Nanobody variants against the Pantoea DUF4222 domain-containing protein

Target, the DUF4222 domain-containing protein from Pantoea: MITVTECQFLDNGERRIYTLTDSSTVVECPRFPGRTRFRFYDSRNRAIYDRSSCTAMKKGVEQFKKMRGIRS

Starting nanobody, numbered sequentially rather than by an antibody scheme: QVQLVESGGGLVRTGGSLRLSCAASGSIVHLDEVKWYRQAPGLQREWIATILGTGYTKYASSVEGRFTGSRENEETVYLYLNNLEPEDTAVYYCEVFIPRRAETYWGQGTQVTVSS

This is the structural model for those sequences.
């Protein structure tokens, strides 16, 4: 299971950067609509659009947010 | 090092059109989150557009309907400026966000001048 190793809040929480165990990154922008709220990048900073990979990464981020009490 | 180059500015008459580009060079940079700003003489920098690799776009009300952003490829984004007015005269900048480093980069800007 891929999990979060580091979280950084920018722009007063409007941009949140999650680094994952495989060095991939998830960017969350809570004000962005729908599926644009979460964007996914591999360890070389290339955008990931593969649905299964994005779902796994998002699951890791949501689990981390629940465990740490990070709100939407 | 990441280098961003804005281009496509110039002098145009009211009602004219220009196409600006934001291109990354140097290191491997895959443009995903690109924002456009402009700064008129004596004023503060103003956000005008956000263009995401997902296809999402958003515009400031002052330019909505006249400006359109599009992605050419992973390294180049365009901003089409239509129905230009003298009030659009400014230096136009692109801003690129690099998630892994939590860093933003700016180009040096491209001048747009709209004559009446």
């Amino acid at each position: 299971m891929i999990t979060v190793t580091e979280c950084q809040f920018l722009d007063n929480g409007e941009r949140r950067i999650y680094t994952l165990t495989d060095s991939s990154t998830v960017v969350e922008c809570p004000r962005f609509p729908g599926r644009t709220r979460f964007r996914f990048y591999d360890s070389r900073n290339r955008a990931i659009y593969d649905r299964s990979s994005c779902t796994a990464m998002k699951k890791g981020v949501e689990q981390f947010k629940k465990m740490r009490g990070i709100r939407s | 090092q990441v280098q961003l180059v804005e281009s496509g500015g110039g002098l145009v008459r009211t009602g004219g059109s220009l196409r600006l580009s934001c291109a990354a060079s140097g290191s491997i940079v895959h443009l995903d989150e690109v924002k456009w700003y402009r700064q008129a003489p004596g004023l503060q920098r103003e956000w005008i557009a956000t263009i995401l690799g997902t296809g999402y776009t958003k515009y400031a009300s002052s330019v909505e309907g006249r400006f359109t952003g599009s992605r050419e490829n992973e390294e180049t984004v365009y901003l089409y400026l239509n129905n230009l007015e003298p009030e659009d005269t400014a230096v136009y900048y692109c801003e690129v966000f690099i998630p892994r480093r939590a860093e933003t980069y700016w180009g040096q800007g491209t001048q747009v001048t709209v004559s009446s």

All structures and binding effects here are computational predictions, not experimental measurements.

1. Glu33→Gln changed a CDR1 residue that formed salt bridges with target Arg15 and Arg39. Judged against the starting design, the predicted effect on binding was a reduction. No reliable pose emerged. Glutamine has a similar shape but no charge, so the arginines probably needed the carboxylate.

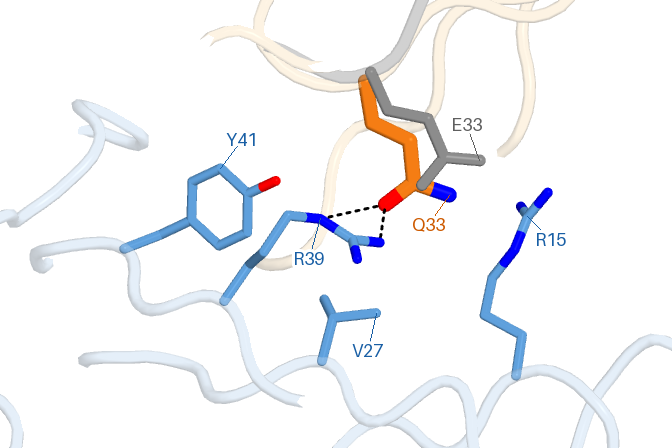
Glu33→Gln near target Arg15 and Arg39, with the old side chain gray, the new one orange and target residues blue. The close-ups each come from a single predicted structure, whose polar contacts are dashed; the text follows the consensus of the predictions, so the two can differ.

2. His30→Tyr (CDR1) came with Pro99→Thr (CDR3). The histidine hydrogen-bonded to and rested against target Arg46, while the proline lay against target Val27 and Tyr41. The computed call was strongly unfavorable, with no dependable placement. Losing proline's rigid, nonpolar ring may have mattered, but the edits could not be separated.

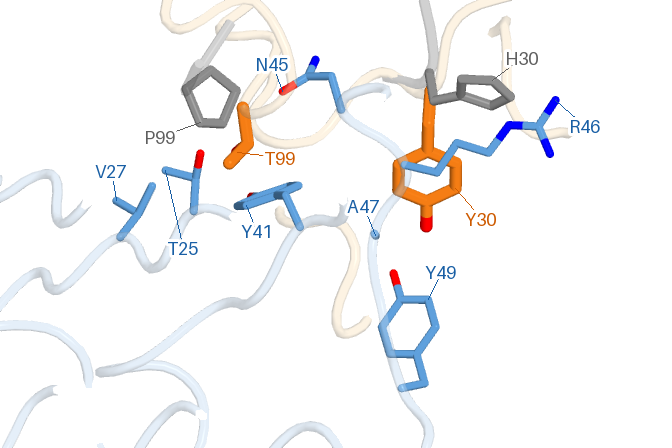
His30→Tyr and Pro99→Thr, overlaid on the earlier pose near target Val27, Tyr41 and Arg46.

3. Lys35→Gln removed a CDR1 positive charge that sat near the like-charged target Arg15. The variant showed reduced predicted binding and an uncertain pose. Relieving repulsion should ordinarily help, so the contacts did not explain this.

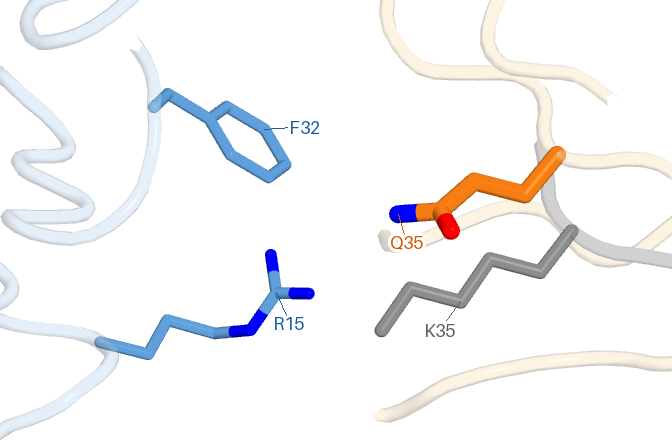
Lys35→Gln near target Arg15 and Phe32.

4. His30→Leu replaced the ring that touched and hydrogen-bonded to target Arg46. Modelled binding was essentially unchanged, and the starting design remained the current lead. Leucine still leaned on Arg46, and the backbone of binder Gly53 gained a hydrogen bond to target Tyr49. The histidine's hydrogen bond seemed replaceable.

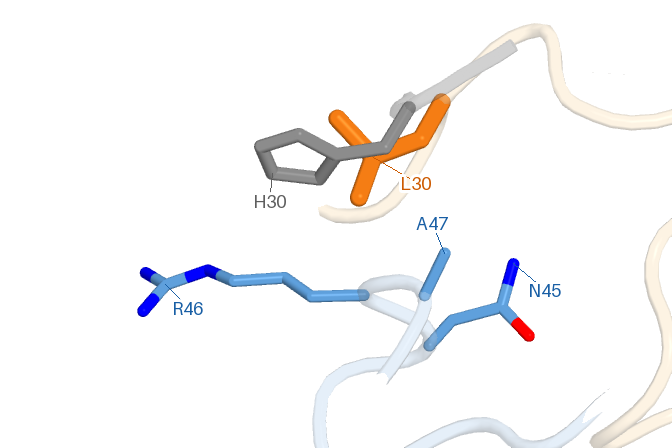
His30→Leu near target Asn45, Arg46 and Ala47.

5. Lys35→Ser put a small polar group in place of the lysine near target Arg15. Predicted binding was impaired, and the pose was unresolved. With two neutral replacements faring worse, lysine possibly did something within the nanobody, such as positioning nearby Glu33.

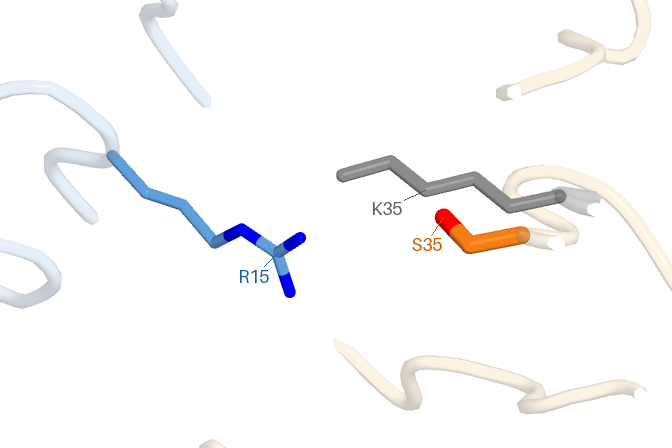
Lys35→Ser near target Arg15.

6. Pro99→Phe swapped the CDR3 ring lying against target Val27 and Tyr41 for a larger, aromatic one. The variant was predicted to be sharply affinity-lowering and had no trustworthy pose. Hydrophobicity alone was apparently insufficient, and proline's compactness or backbone constraint probably counted.

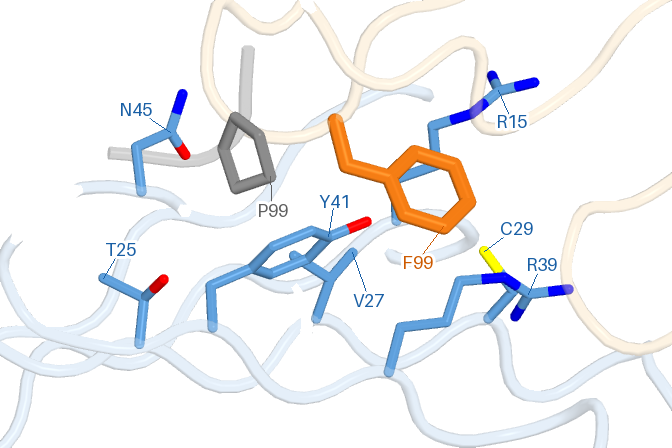
Pro99→Phe near target Val27, Arg39 and Tyr41.

7. Asp32→Asn (CDR1) was paired with Leu52→Asp (CDR2). The aspartate had a salt bridge to target Arg39, hydrogen bonds to target Tyr41 and Tyr49, and contact with the Tyr41 ring. The leucine nestled against target Phe32 and Arg39. The predicted effect was a large reduction in binding, with no clear pose. Either removing the charge at 32 or placing one against Phe32 could have been responsible.

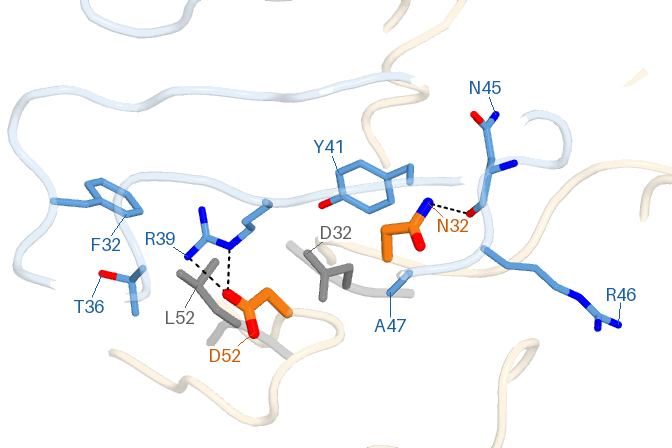
Asp32→Asn and Leu52→Asp near target Phe32, Arg39 and Tyr41.

8. Arg100→Gly removed a CDR3 side chain that only grazed target Thr25, Ser43 and Asn45. The computed call was favorable, and this became the current lead. The Gly100 backbone hydrogen-bonded to target Asn45, while binder Pro99 reached target Thr25 and binder Thr54 met target Thr36. Glycine probably let the loop settle closer, and shedding a positive charge may have suited this arginine-rich surface.

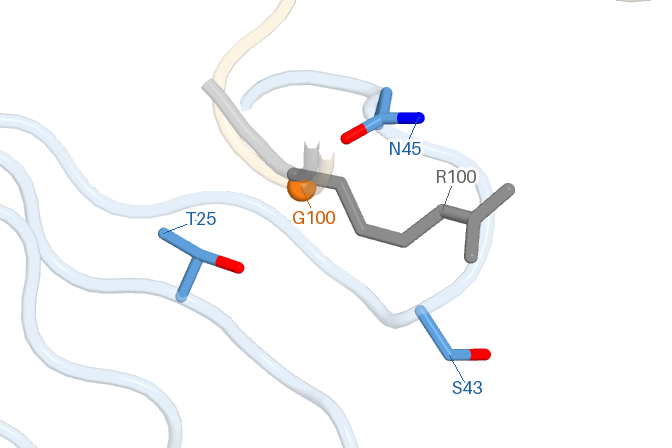
Arg100→Gly near target Thr25, Ser43 and Asn45.

9. His30→Ser shortened a residue that now touched target Asn45 and Arg46 and hydrogen-bonded to the target Ala47 backbone. The variant showed about the same predicted binding and was not kept. Serine still touched Arg46. Binder Asp32 lost its salt bridge to target Arg39 but gained contact with Ala47 and a hydrogen bond to target Tyr49, and binder Thr54 traded packing for a hydrogen bond at target Thr36. These shifts plausibly cancelled out.

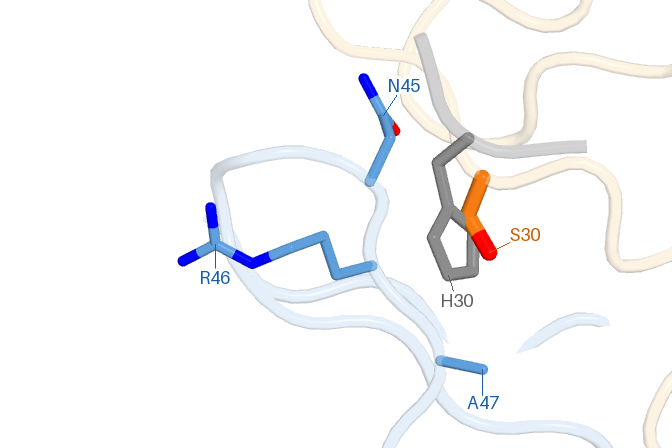
His30→Ser near target Asn45, Arg46 and Ala47.

10. Leu52→Pro altered the CDR2 residue resting on target Phe32 and Arg39. The modelled result was a severe loss of binding, without a credible pose. Like the earlier aspartate, proline likely could not reproduce leucine's nonpolar reach, and it may also have distorted the loop.

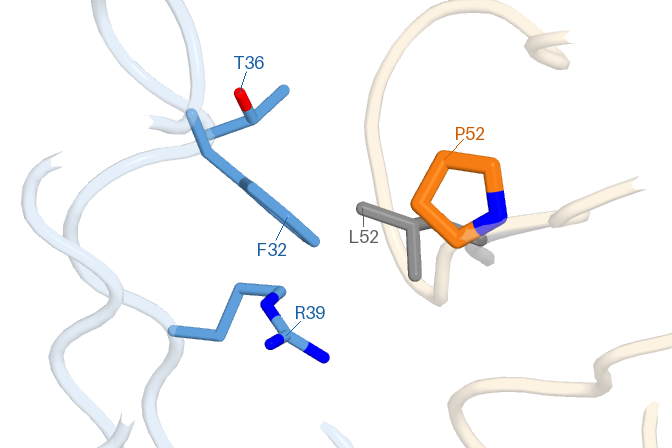
Leu52→Pro, overlaid on the earlier pose near target Phe32, Thr36 and Arg39.

11. Gly53→Asn (CDR2) came with Glu103→Arg (CDR3). The glycine backbone hydrogen-bonded to target Tyr49, and the glutamate had no persistent target contact. Predicted binding was improved, so both edits entered the current lead. Asn53 hydrogen-bonded to target Tyr41, while Arg103 made no lasting contact. Binder Glu33 and Thr50 settled against target Phe32, and binder Thr54 hydrogen-bonded to target Thr36. Glu33 lost its salt bridge to target Arg39, and binder Pro99 left target Thr25. Asn53 offered the more direct explanation, but neither edit was tested alone.

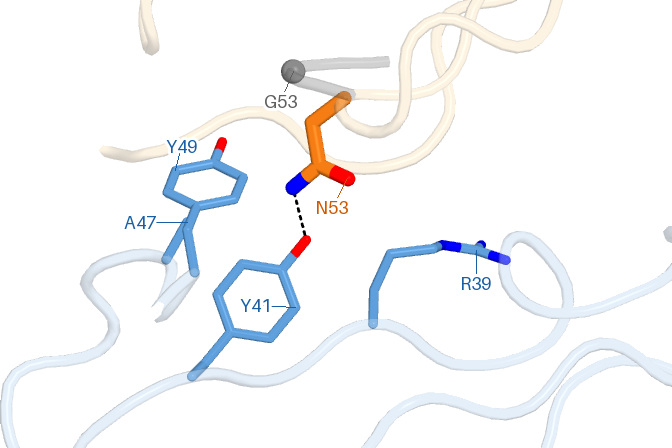
Gly53→Asn near target Arg39, Tyr41 and Tyr49.

12. His30→Ser was tried on this lead, where the histidine touched target Arg46 and Ala47 and hydrogen-bonded to the Ala47 backbone. The variant was predicted to be affinity-enhancing and became the current lead. Ser30 sat against target Tyr41, and the binder Asn53 backbone hydrogen-bonded to target Tyr49. The binder's framework Glu74 gave up its hydrogen bond to Tyr49 to lie against Arg46 in a salt bridge. Serine may have made room for this, though its earlier neutral result suggested that the benefit depended on the other edits.

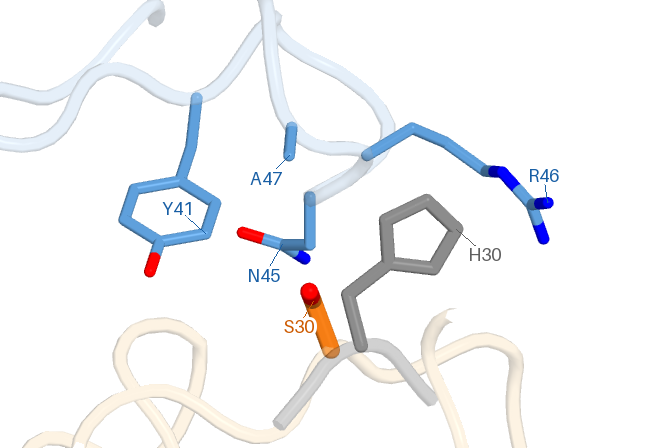
His30→Ser near target Tyr41, Arg46 and Ala47.

13. Thr54→Gly removed a CDR2 side chain that hydrogen-bonded to target Thr36 and touched both it and target Arg39. Against the current lead, the predicted effect was a reduction in binding. Glycine merely brushed target Tyr49, and binder Asn53 now bonded to Tyr49 through its side chain instead of its backbone. Salt bridges from binder Glu33 to target Arg31 and binder Glu74 to target Arg46 disappeared. Threonine had probably steadied the loop against the short target helix at Thr36.

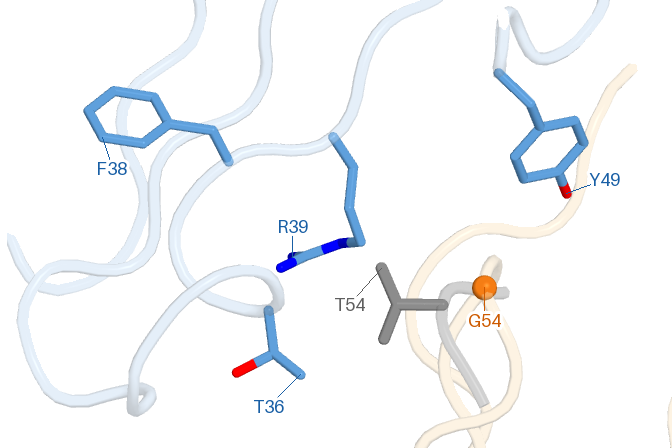
Thr54→Gly near target Thr36, Arg39 and Tyr49.

14. Asn53→Asp and Thr54→Ile changed neighbors in CDR2. The asparagine hydrogen-bonded to target Tyr41 and, through its backbone, Tyr49, while the threonine bonded to target Thr36 and touched Arg39. The computed call was unfavorable. Asp53 scarcely reached Arg39 or Tyr49, and Ile54 lay against target Arg35 and Thr36 without a hydrogen bond. Binder Thr50 lost target Phe32, binder Leu52 lost Arg39, and binder Glu33 lost its salt bridge to target Arg31. The missing hydrogen bonds were a likely cause, though neither edit could be singled out.

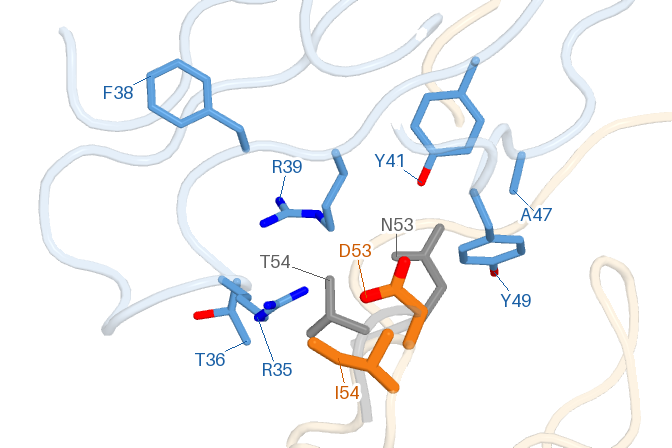
Asn53→Asp and Thr54→Ile near target Arg35, Thr36, Arg39 and Tyr49.

15. Asn53→Leu put a similarly sized nonpolar group in place of the residue bonded to target Tyr41 and Tyr49. The variant showed greatly reduced predicted binding. Leucine only rested on Tyr49. Binder Val29 and Ser30 gained contacts along target Asn45 and Arg46, including a backbone hydrogen bond, but binder Glu33 and Thr50 left target Phe32 and the Glu33 salt bridge to target Arg31 broke. Without the amide, the nanobody seemed to shift away from the Phe32 loop.

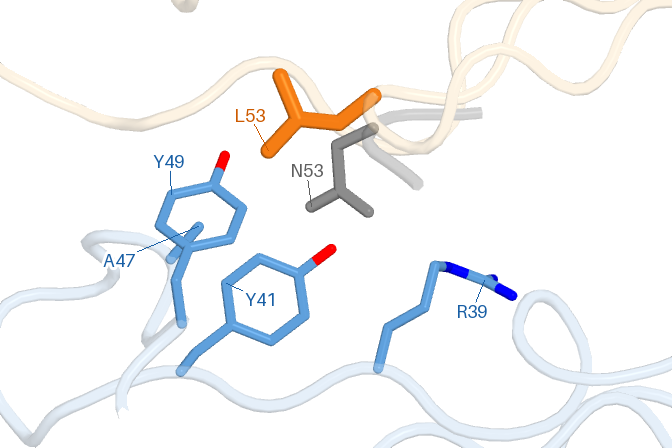
Asn53→Leu near target Arg39, Tyr41 and Tyr49.

16. Val34→Thr changed a CDR1 residue with no consistent target contact. The modelled result was little change in binding, and the current lead stayed. Threonine made no steady contact either, although binder Glu33 lost its salt bridge to target Arg31 and binder Lys35 came near target Arg15. The similar shape probably made the swap tolerable.

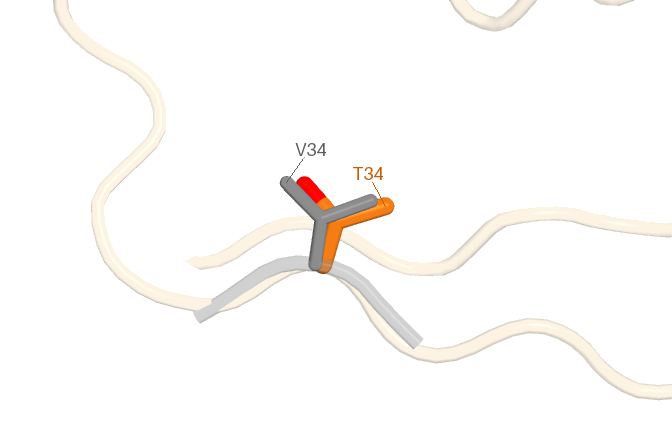
Val34→Thr, with no target residue close enough to be drawn.

17. Asp32→His replaced the CDR1 carboxylate that formed a salt bridge with target Arg39, hydrogen-bonded to target Tyr41 and lay against both. Predicted binding was heavily impaired, and no convincing pose was found. Histidine is bulkier and, like the asparagine tried earlier, lacks the negative charge that this site appeared to need.

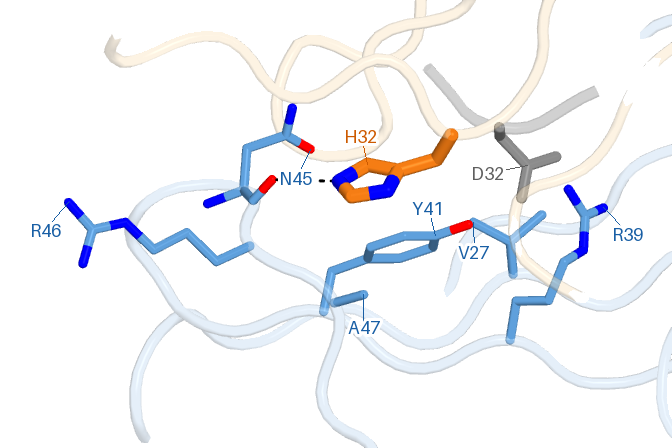
Asp32→His near target Arg39 and Tyr41.

The best design overall was variant 12, carrying His30→Ser, Gly53→Asn, Arg100→Gly and Glu103→Arg. It had a confidently modelled interface and far better predicted binding than the start.

Final sequence: QVQLVESGGGLVRTGGSLRLSCAASGSIVSLDEVKWYRQAPGLQREWIATILNTGYTKYASSVEGRFTGSRENEETVYLYLNNLEPEDTAVYYCEVFIPGRARTYWGQGTQVTVSS

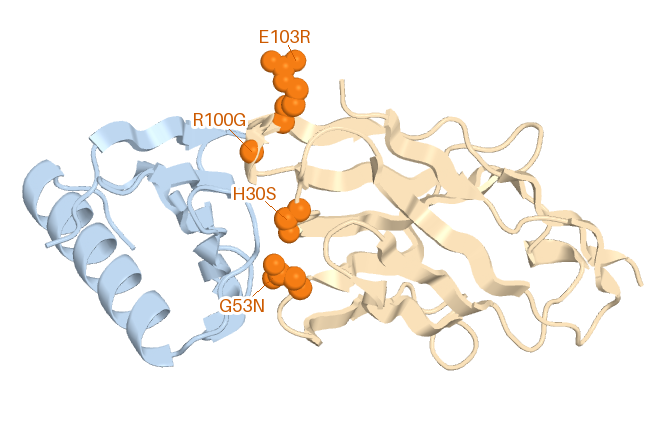
The final complex, with the target pale blue, the binder pale orange and side chains that differ from the start as orange spheres.

For this target, the predictions favor acidic residues facing its arginines: binder Asp32 at Arg39, Glu33 at Arg15 and Arg31, and the untested framework Glu74 and Glu75 at Arg46. They favor nonpolar packing from binder Leu52 at target Phe32 and from Pro99 at target Val27 and Tyr41. Binder Tyr56 and Phe97, never varied, add aromatic contacts around target Phe32 and Ile17, respectively. In CDR2, small hydrogen-bonding side chains are preferred, with Asn53 at target Tyr41 and Thr54 at target Thr36. Glycine suits binder position 100, and serine suits position 30 once the other edits are present. The predictions argue against neutralizing binder Asp32 or Glu33, putting proline at 52 or a bulky ring at 99, making 53 hydrophobic, stripping the side chain from 54, or neutralizing Lys35 just because it sits near a positive charge.